# Fitting a nanobody to a bacterial STAS/SEC14 protein

The starting design is a 120-residue nanobody that sits against a largely helical, acidic face of its target, a bacterial STAS/SEC14 domain-containing protein.

Target: MFESEYARCEYIEKDNVVFHTWKKEAHYDDYRDPVKASLELLRDHENSVFIVDARNGFEDVPEDVEWGFKWFLPELKKTGCKIWGFILPQVCQIEGEIDLWTKEIEKNFRVIRAESYEDIVKQIGVGV

Starting binder: QVQLVESGGGLVQAGGSLRLSCAASGSFSDILIMGWYRQAPGKQREVVATSHGEGRLDYADSVKGRFTISRDNDKNTVDLQMNNLKPEDTADYYCRAFVRLSDDDFDTYWGQGTQVTVSS

In silico complex, binder last:
């Protein structure tokens, strides 16, 4: 488990989920350190699902988007992860940010958007 | 293999307006992010405004309400309309683009810059 001022990252064994929760806006190392921690959890738990709770999410600085596309996404693909979930509020102020990531992510991952963790987990169970 | 060319800089009185333009050319499949950065003498380069391909626009707090970024995906250009200019907006302004060259091949390109001087 990883925890900082900005994020919490944990593995939920019963659901085989790496759960990444944003607590407040983060950039550069404050952003990348939690993301790297989630990647390590995904490496440690084969075929786990990646779920990001972005209800307190934020728009990324361009440098972090570029880092994510050039370095994080390729490393994520190597973990065997196939499903990426987003927990979003009903009215999403960062929809453009989520759409940017989704357009690239969906090339290799099933992307699920829901308003709660439980709703994402229900959708995952359909594909078993 | 990608070039960014800025235009539109110059000298302007405080309270005035300028419009910067940046055109991307070369060999690439698409551009994910285009934007403007600036660097004042003795300062670090900072982001001014960015435009993402899906329509998201971001602005530095210091320029919100005064600057407007716009993007033309057909021409691969990004413009920065700068209104109510202040002396602290004086800087070299640089275009930056994050580009997909091919499937999983990405890179970042910078223009050579255009000088904006705001006199009091």
């Amino acid at each position: 488990m990883f925890e900082s001022e900005y994020a919490r990252c944990e593995y939920i064994e019963k659901d085989n989920v790496v759960f990444h929760t944003w607590k407040k806006e983060a950039h550069y190392d404050d952003y990348r350190d939690p993301v790297k921690a989630s990647l390590e959890l995904l490496r440690d738990h084969e075929n786990s699902v990646f779920i990001v709770d972005a209800r307190n999410g934020f728009e990324d600085v361009p440098e972090d988007v570029e880092w994510g596309f050039k370095w994080f996404l390729p490393e994520l693909k190597k973990t065997g992860c196939k499903i990426w979930g987003f927990i979003l509020p009903q009215v999403c102020q960062i929809e453009g940010e989520i759409d940017l990531w989704t357009k690239e992510i969906e090339k290799n991952f099933r992307v699920i958007r829901a308003e709660s963790y439980e709703d994402i987990v229900k959708q995952i169970g359909v594909g078993v | 293999q990608v070039q960014l060319v800025e235009s539109g800089g110059g000298l302007v009185q405080a309270g005035g307006s300028l419009r910067l333009s940046c055109a991307a050319s070369g060999s690439f499949s698409d551009i994910l992010i285009m934007g403007w950065y600036r660097q004042a003498p003795g300062k670090q380069r900072e982001v001014v405004a960015t435009s993402h391909g899906e329509g998201r626009l971001d602005y530095a707090d210091s320029v919100k309400g005064r600057f407007t970024i716009s993007r033309d995906n057909d021409k691969n250009t990004v413009d920065l309309q700068m209104n109510n200019l202040k002396p602290e907006d004086t800087a070299d302004y640089y275009c930056r683009a994050f580009v997909r060259l091919s499937d999983d091949d990405f890179d970042t390109y910078w223009g050579q810059g255009t000088q904006v001087t705001v006199s009091s």

Every structure and binding verdict here comes from prediction, not measurement. Numbering is sequential along each chain, with no antibody scheme.

In CDR1, L32 rests on target F69, and I33 on target P62 and V65. In CDR2, R56 forms salt bridges with target E59 and E97. In CDR3, R96 pairs with target E63 and E66, while F98 lies across target E66, F69 and K70. Each round mutates the template, meaning the best design so far.

## Round 1

What do R56K, R96I and F98W do to affinity?

Result: They sharply lower predicted affinity. The variant has no reliable pose. Isoleucine cannot keep R96's salt bridges to target E63 and E66, and tryptophan may crowd F98's site, but the effects cannot be separated.

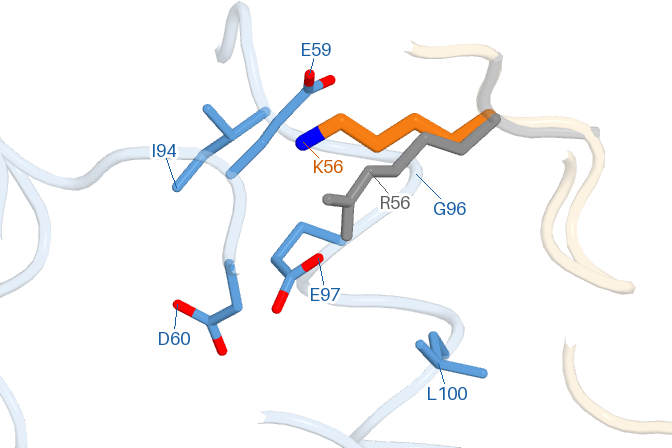
R56K, overlaid on the template's pose near target E59, D60 and E97, with the old side chain gray, the new orange and target residues blue. Each close-up shows one of several predicted models, with close polar atoms joined by dashes; the text follows the consensus of the predictions, so the two can differ.

## Round 2

Do D58A, F98V and F106D strengthen binding?

Result: No, predicted binding gets much weaker. No convincing complex emerges. Binder F98 and F106 both cover target F69 in the template, and losing their rings probably outweighs any relief from removing a negative charge beside target E59.

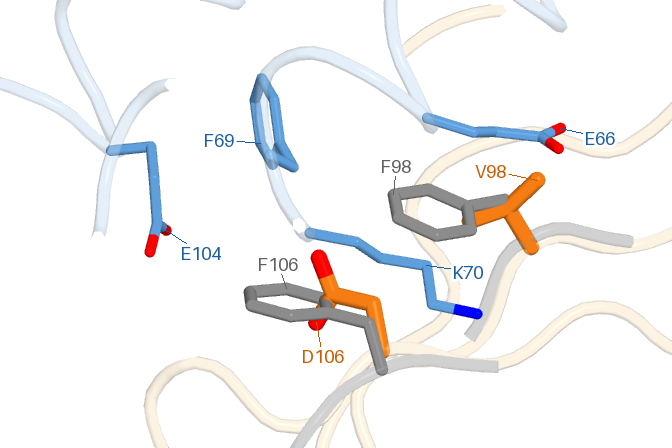
F106D and F98V, overlaid on the template's pose near target E66, F69 and K70.

## Round 3

What happens to binding with L57V and R96T?

Result: It is predicted to go down. Binder position 57 hardly engages the target either way. The likelier cause is T96, which is short and neutral and loses arginine's salt bridges to target E63 and E66. Binder R56 also lets go of target D60 and E97.

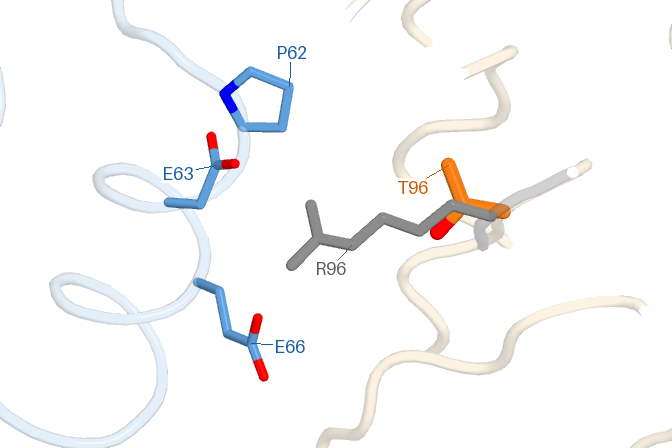
R96T beside target P62, E63 and E66.

## Round 4

Which direction does affinity move with I33L and F98W?

Result: Steeply downward, by prediction. The binder's placement becomes uncertain. Both mutations stay hydrophobic, which suggests that shape and size matter along the target helix running from P62 to K70.

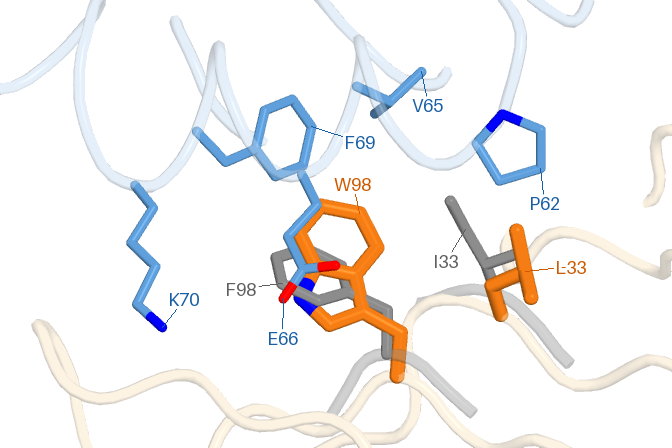
F98W and I33L near target P62, V65, E66 and F69.

## Round 5

Claim: the variant with L32I and R56K binds better than the template. Agree or disagree?

Result: Agree, it is predicted to bind better, and it becomes the template. Binder I32 keeps the contact with target F69. K56 retains the salt bridge to target E59 and lies against G96 and E97, but loses the E97 salt bridge and the hydrogen bond to target D60's backbone. These contacts do not readily explain the gain.

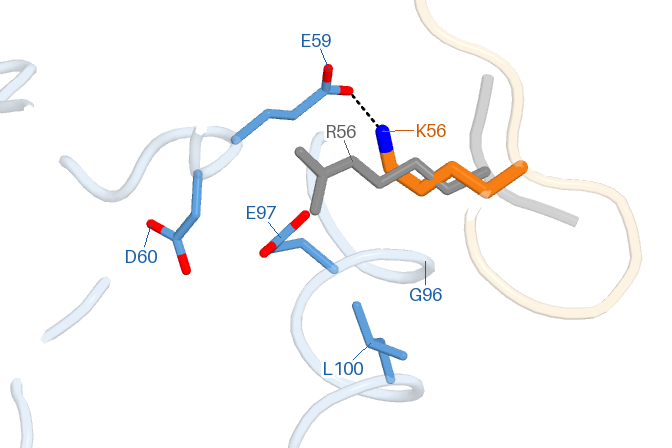
R56K beside target E59, G96 and E97.

## Round 6

Is the variant with R100N, D107W and T108Y going to bind worse?

Result: Yes, far worse in the prediction. It finds no dependable pose. The mutations remove the charges pairing binder R100 with target E104 and binder D107 with target K70, and replace the threonine that hydrogen-bonds to target E66. Lost pairing or added bulk could be responsible.

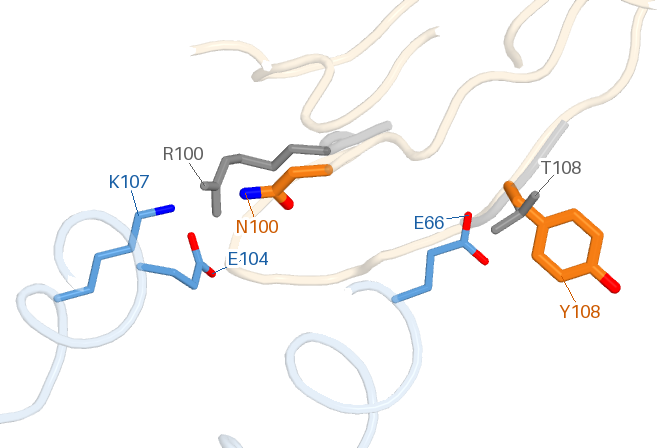
T108Y and R100N near target E66, E104 and K107.

## Round 7

What do F98W and R100H do to affinity?

Result: They greatly lower computed affinity. The pose is unresolved. Histidine, shorter and mostly neutral, is a poor substitute in the salt bridge to target E104. F98W again accompanies a large drop, casting suspicion on its bigger ring without isolating it.

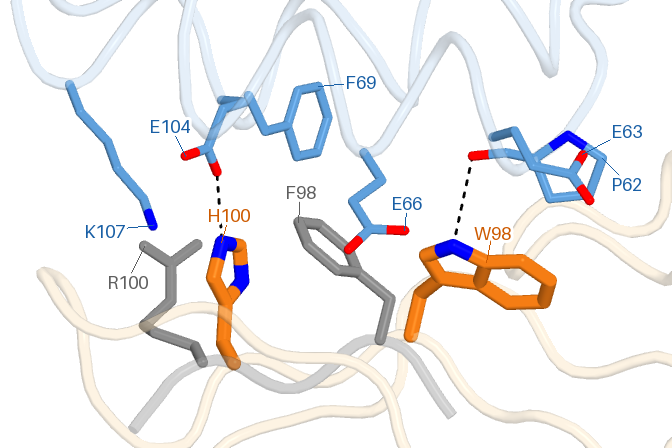
F98W and R100H near target E66, F69 and E104.

## Round 8

Do I33F and F106Y strengthen binding?

Result: No, modelled binding gets weaker. Yet binder F33 adds contacts with target E66 and L100, and Y106 gains a hydrogen bond to target E104. The extra bulk may unsettle the fit, since binder K56 leaves target G96 and E97, and R96 no longer rests on target E63.

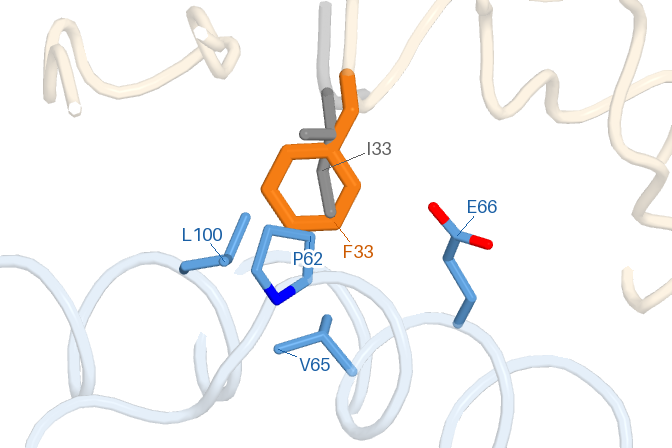
I33F among target P62, V65, E66 and L100.

## Round 9

What happens to binding with R96Q and F98R?

Result: It is expected to fall a long way. No clear binding geometry remains. Glutamine removes the charge facing target E66, and arginine at 98 apparently cannot compensate while also replacing the ring against target F69.

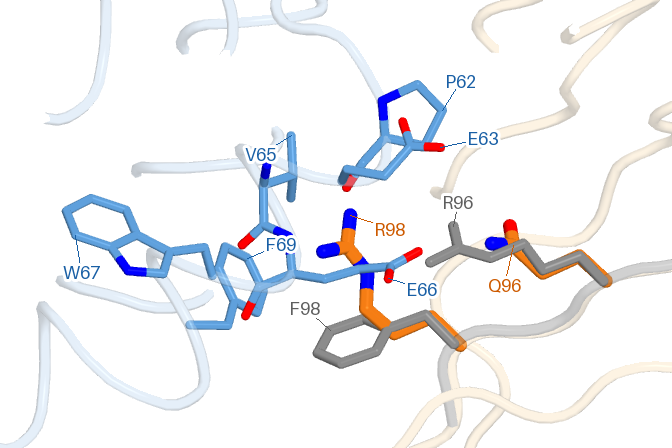
F98R and R96Q, overlaid on the template's pose near target E63, E66 and F69.

## Round 10

Which direction does affinity move with T50Y, K56F and D107G?

Result: Upward, as computed, so all three enter the template. Binder Y50 stays on target P62 and adds a hydrogen bond to the backbone of D60. F56 leans on target E59 without a salt bridge, while G107 gives up the pairing with target K70. Binder D104 also loses target K77. Those salt bridges appear dispensable here, though no single mutation can take the credit.

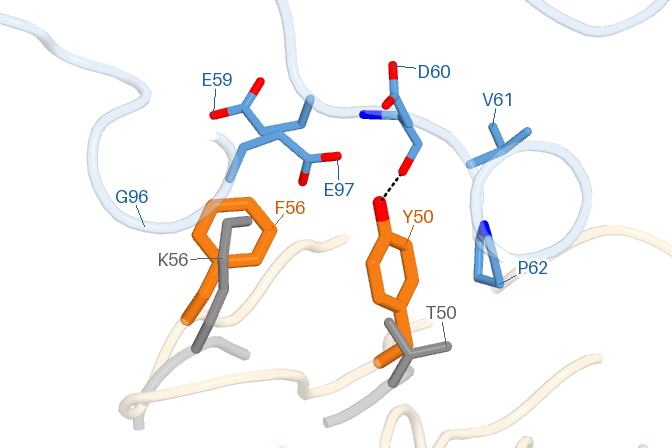
K56F and T50Y near target E59, D60 and P62.

## Round 11

Claim: the variant with I33N, G53D and F106L binds better than the template. Agree or disagree?

Result: Disagree; it is predicted to bind far worse. The binder moves to another surface, where N33 and D53 meet target K36, and L106 contacts target M1, F2, A37, E40 and L41. Weaker hydrophobic packing on target P62, V65 and F69 may have undermined the original pose.

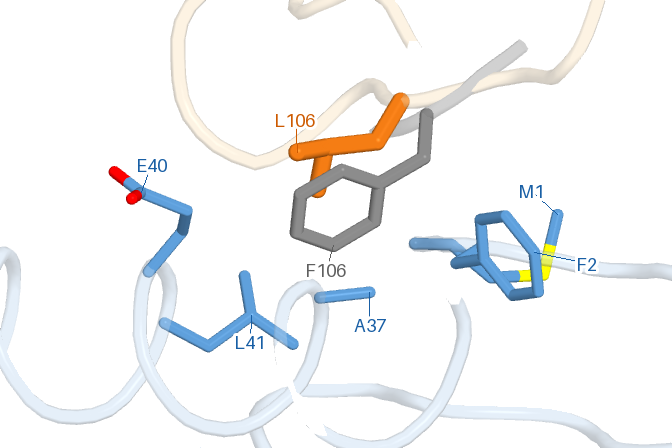
F106L near target F2, A37 and L41, with the template overlaid on the variant's pose.

## Round 12

Is the variant with Y50Q and F98R going to bind worse?

Result: Yes, predicted binding is much worse. The binder cannot be placed reliably. Flexible polar side chains replace the rings against target P62 and F69, plausibly costing packing at both spots.

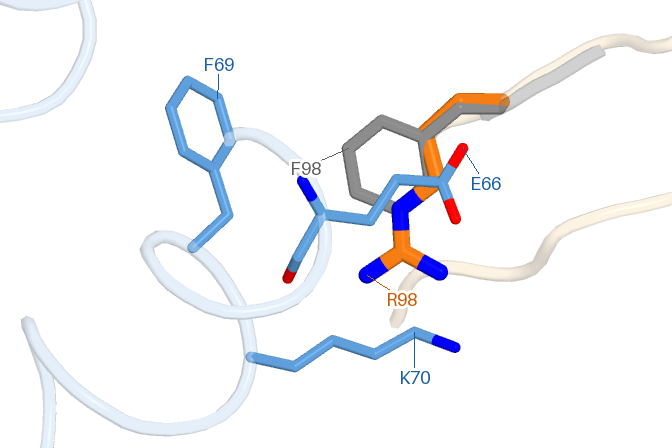
F98R, overlaid on the template's pose near target E66, F69 and K70.

## Round 13

What do Y50T and D58V do to affinity?

Result: They raise predicted affinity greatly, and both carry forward. The restored T50 touches target P62 without tyrosine's hydrogen bond. Binder D58 holds a negative charge near target E59, whereas V58 packs against that residue. Relieving this repulsion is a plausible reason, although the reversion may contribute. Binder F56 now reaches target I94 and E97, and I32 reaches target L100.

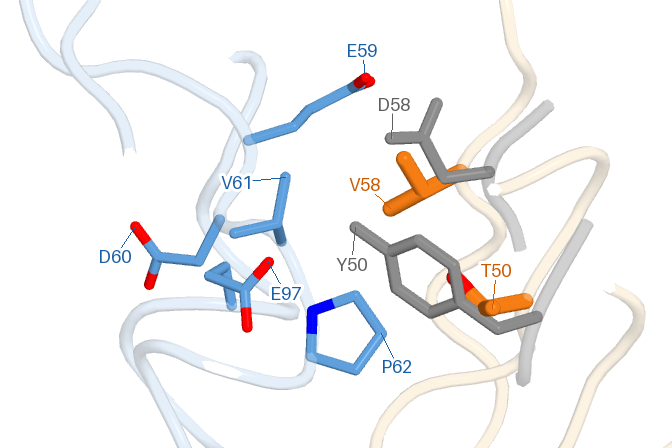
Y50T and D58V near target E59, D60 and P62.

## Round 14

Do R96Q, F98K and R100I strengthen binding?

Result: No, computed binding gets far weaker. No trustworthy pose is found. The binder loses its charged partners for target E66 and E104 along with a ring against target F69, and any of these losses could matter.

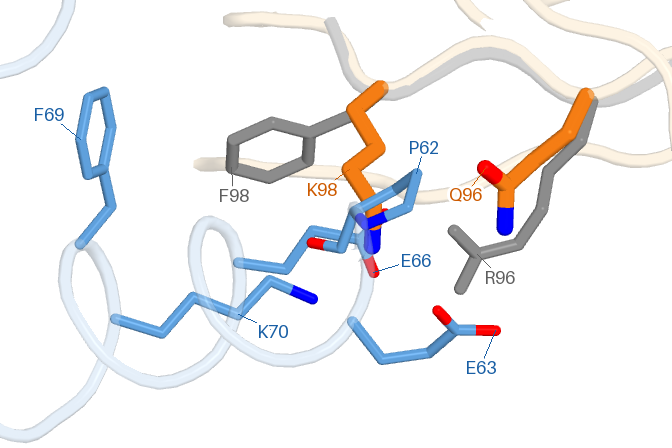
F98K and R96Q, overlaid on the template's pose near target E63, E66 and F69.

## Round 15

What happens to binding with T50S and R96K?

Result: It is predicted to stay about level, so the template is unchanged. Binder K96 forms salt bridges with target E63 and E66, suggesting that either long, positive side chain can serve. The smaller S50 only grazes target P62, which gains a contact from binder V47.

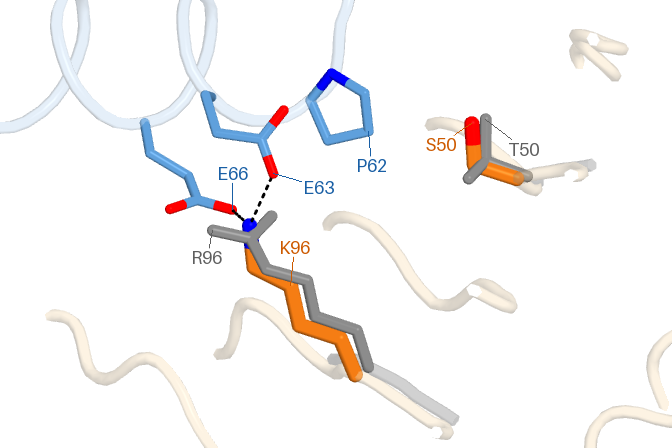
R96K and T50S near target P62, E63 and E66.

## Round 16

Which direction does affinity move with F56R and T108V?

Result: Sharply downward in the prediction. Binder R56 regains salt bridges to target E59 and E97 but misses I94, while binder H52 loses target E97 and I32 loses target L100. Valine resembles threonine in shape but lacks the hydroxyl that bonds to target E66. Either mutation could drive the drop.

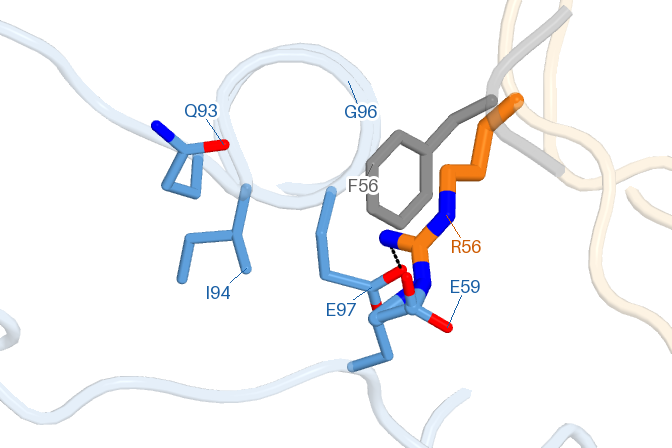
F56R near target E59, I94, G96 and E97.

## Round 17

Claim: the variant with H52F, F56R and V58S binds better than the template. Agree or disagree?

Result: Disagree; it is expected to bind worse. Binder F52 trades a hydrogen bond to target E97 for contact with target P62 and L100, and S58 loses target E59. R56 again pairs with target E59 and E97, apparently without making up the difference.

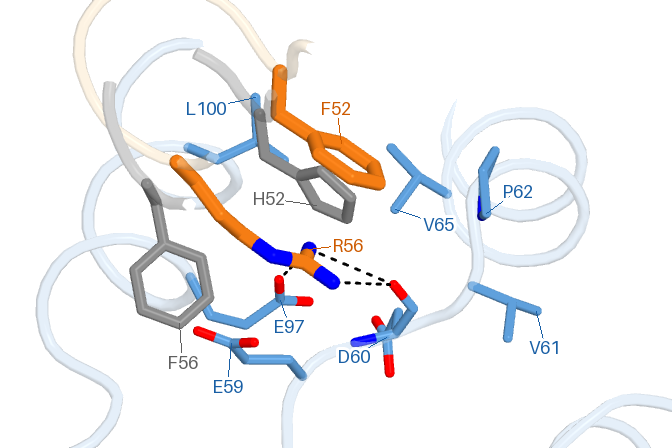
F56R and H52F near target E59, P62, E97 and L100.

## What this target wants

The best design comes from round 13. It differs from the start by L32I, R56F, D58V and D107G, and is predicted to bind far better, with a confidently modelled interface.

Final binder: QVQLVESGGGLVQAGGSLRLSCAASGSFSDIIIMGWYRQAPGKQREVVATSHGEGFLVYADSVKGRFTISRDNDKNTVDLQMNNLKPEDTADYYCRAFVRLSDDDFGTYWGQGTQVTVSS

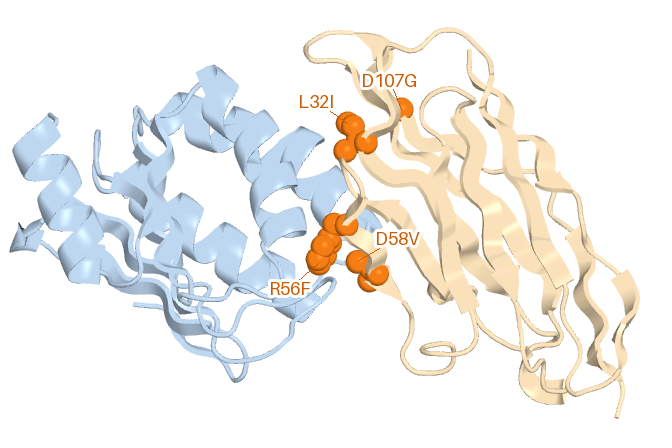
The final complex, with the target pale blue, the binder pale orange and side chains that differ from the start as orange spheres.

The predictions favor a long, positive side chain at binder position 96, facing target E63 and E66. They also favor hydrophobic cover from I32, F98 and F106 on target F69, and from I33 on target P62 and V65. In CDR2, they prefer uncharged packing despite the acidic surroundings, with F56 against target E59, I94, G96 and E97, and V58 against target E59.

The favored design also keeps hydrogen bonds from Y37, H52 and T108 to target E63, E97 and E66 respectively, plus R100's salt bridge to target E104.

The predictions argue against a neutral residue at binder position 96, an acid at 58, and a bulky or polar residue at 33. Above all, they favor keeping F98, since every variant that replaces it fares far worse. Because mutations always come in groups, each of these preferences remains an inference.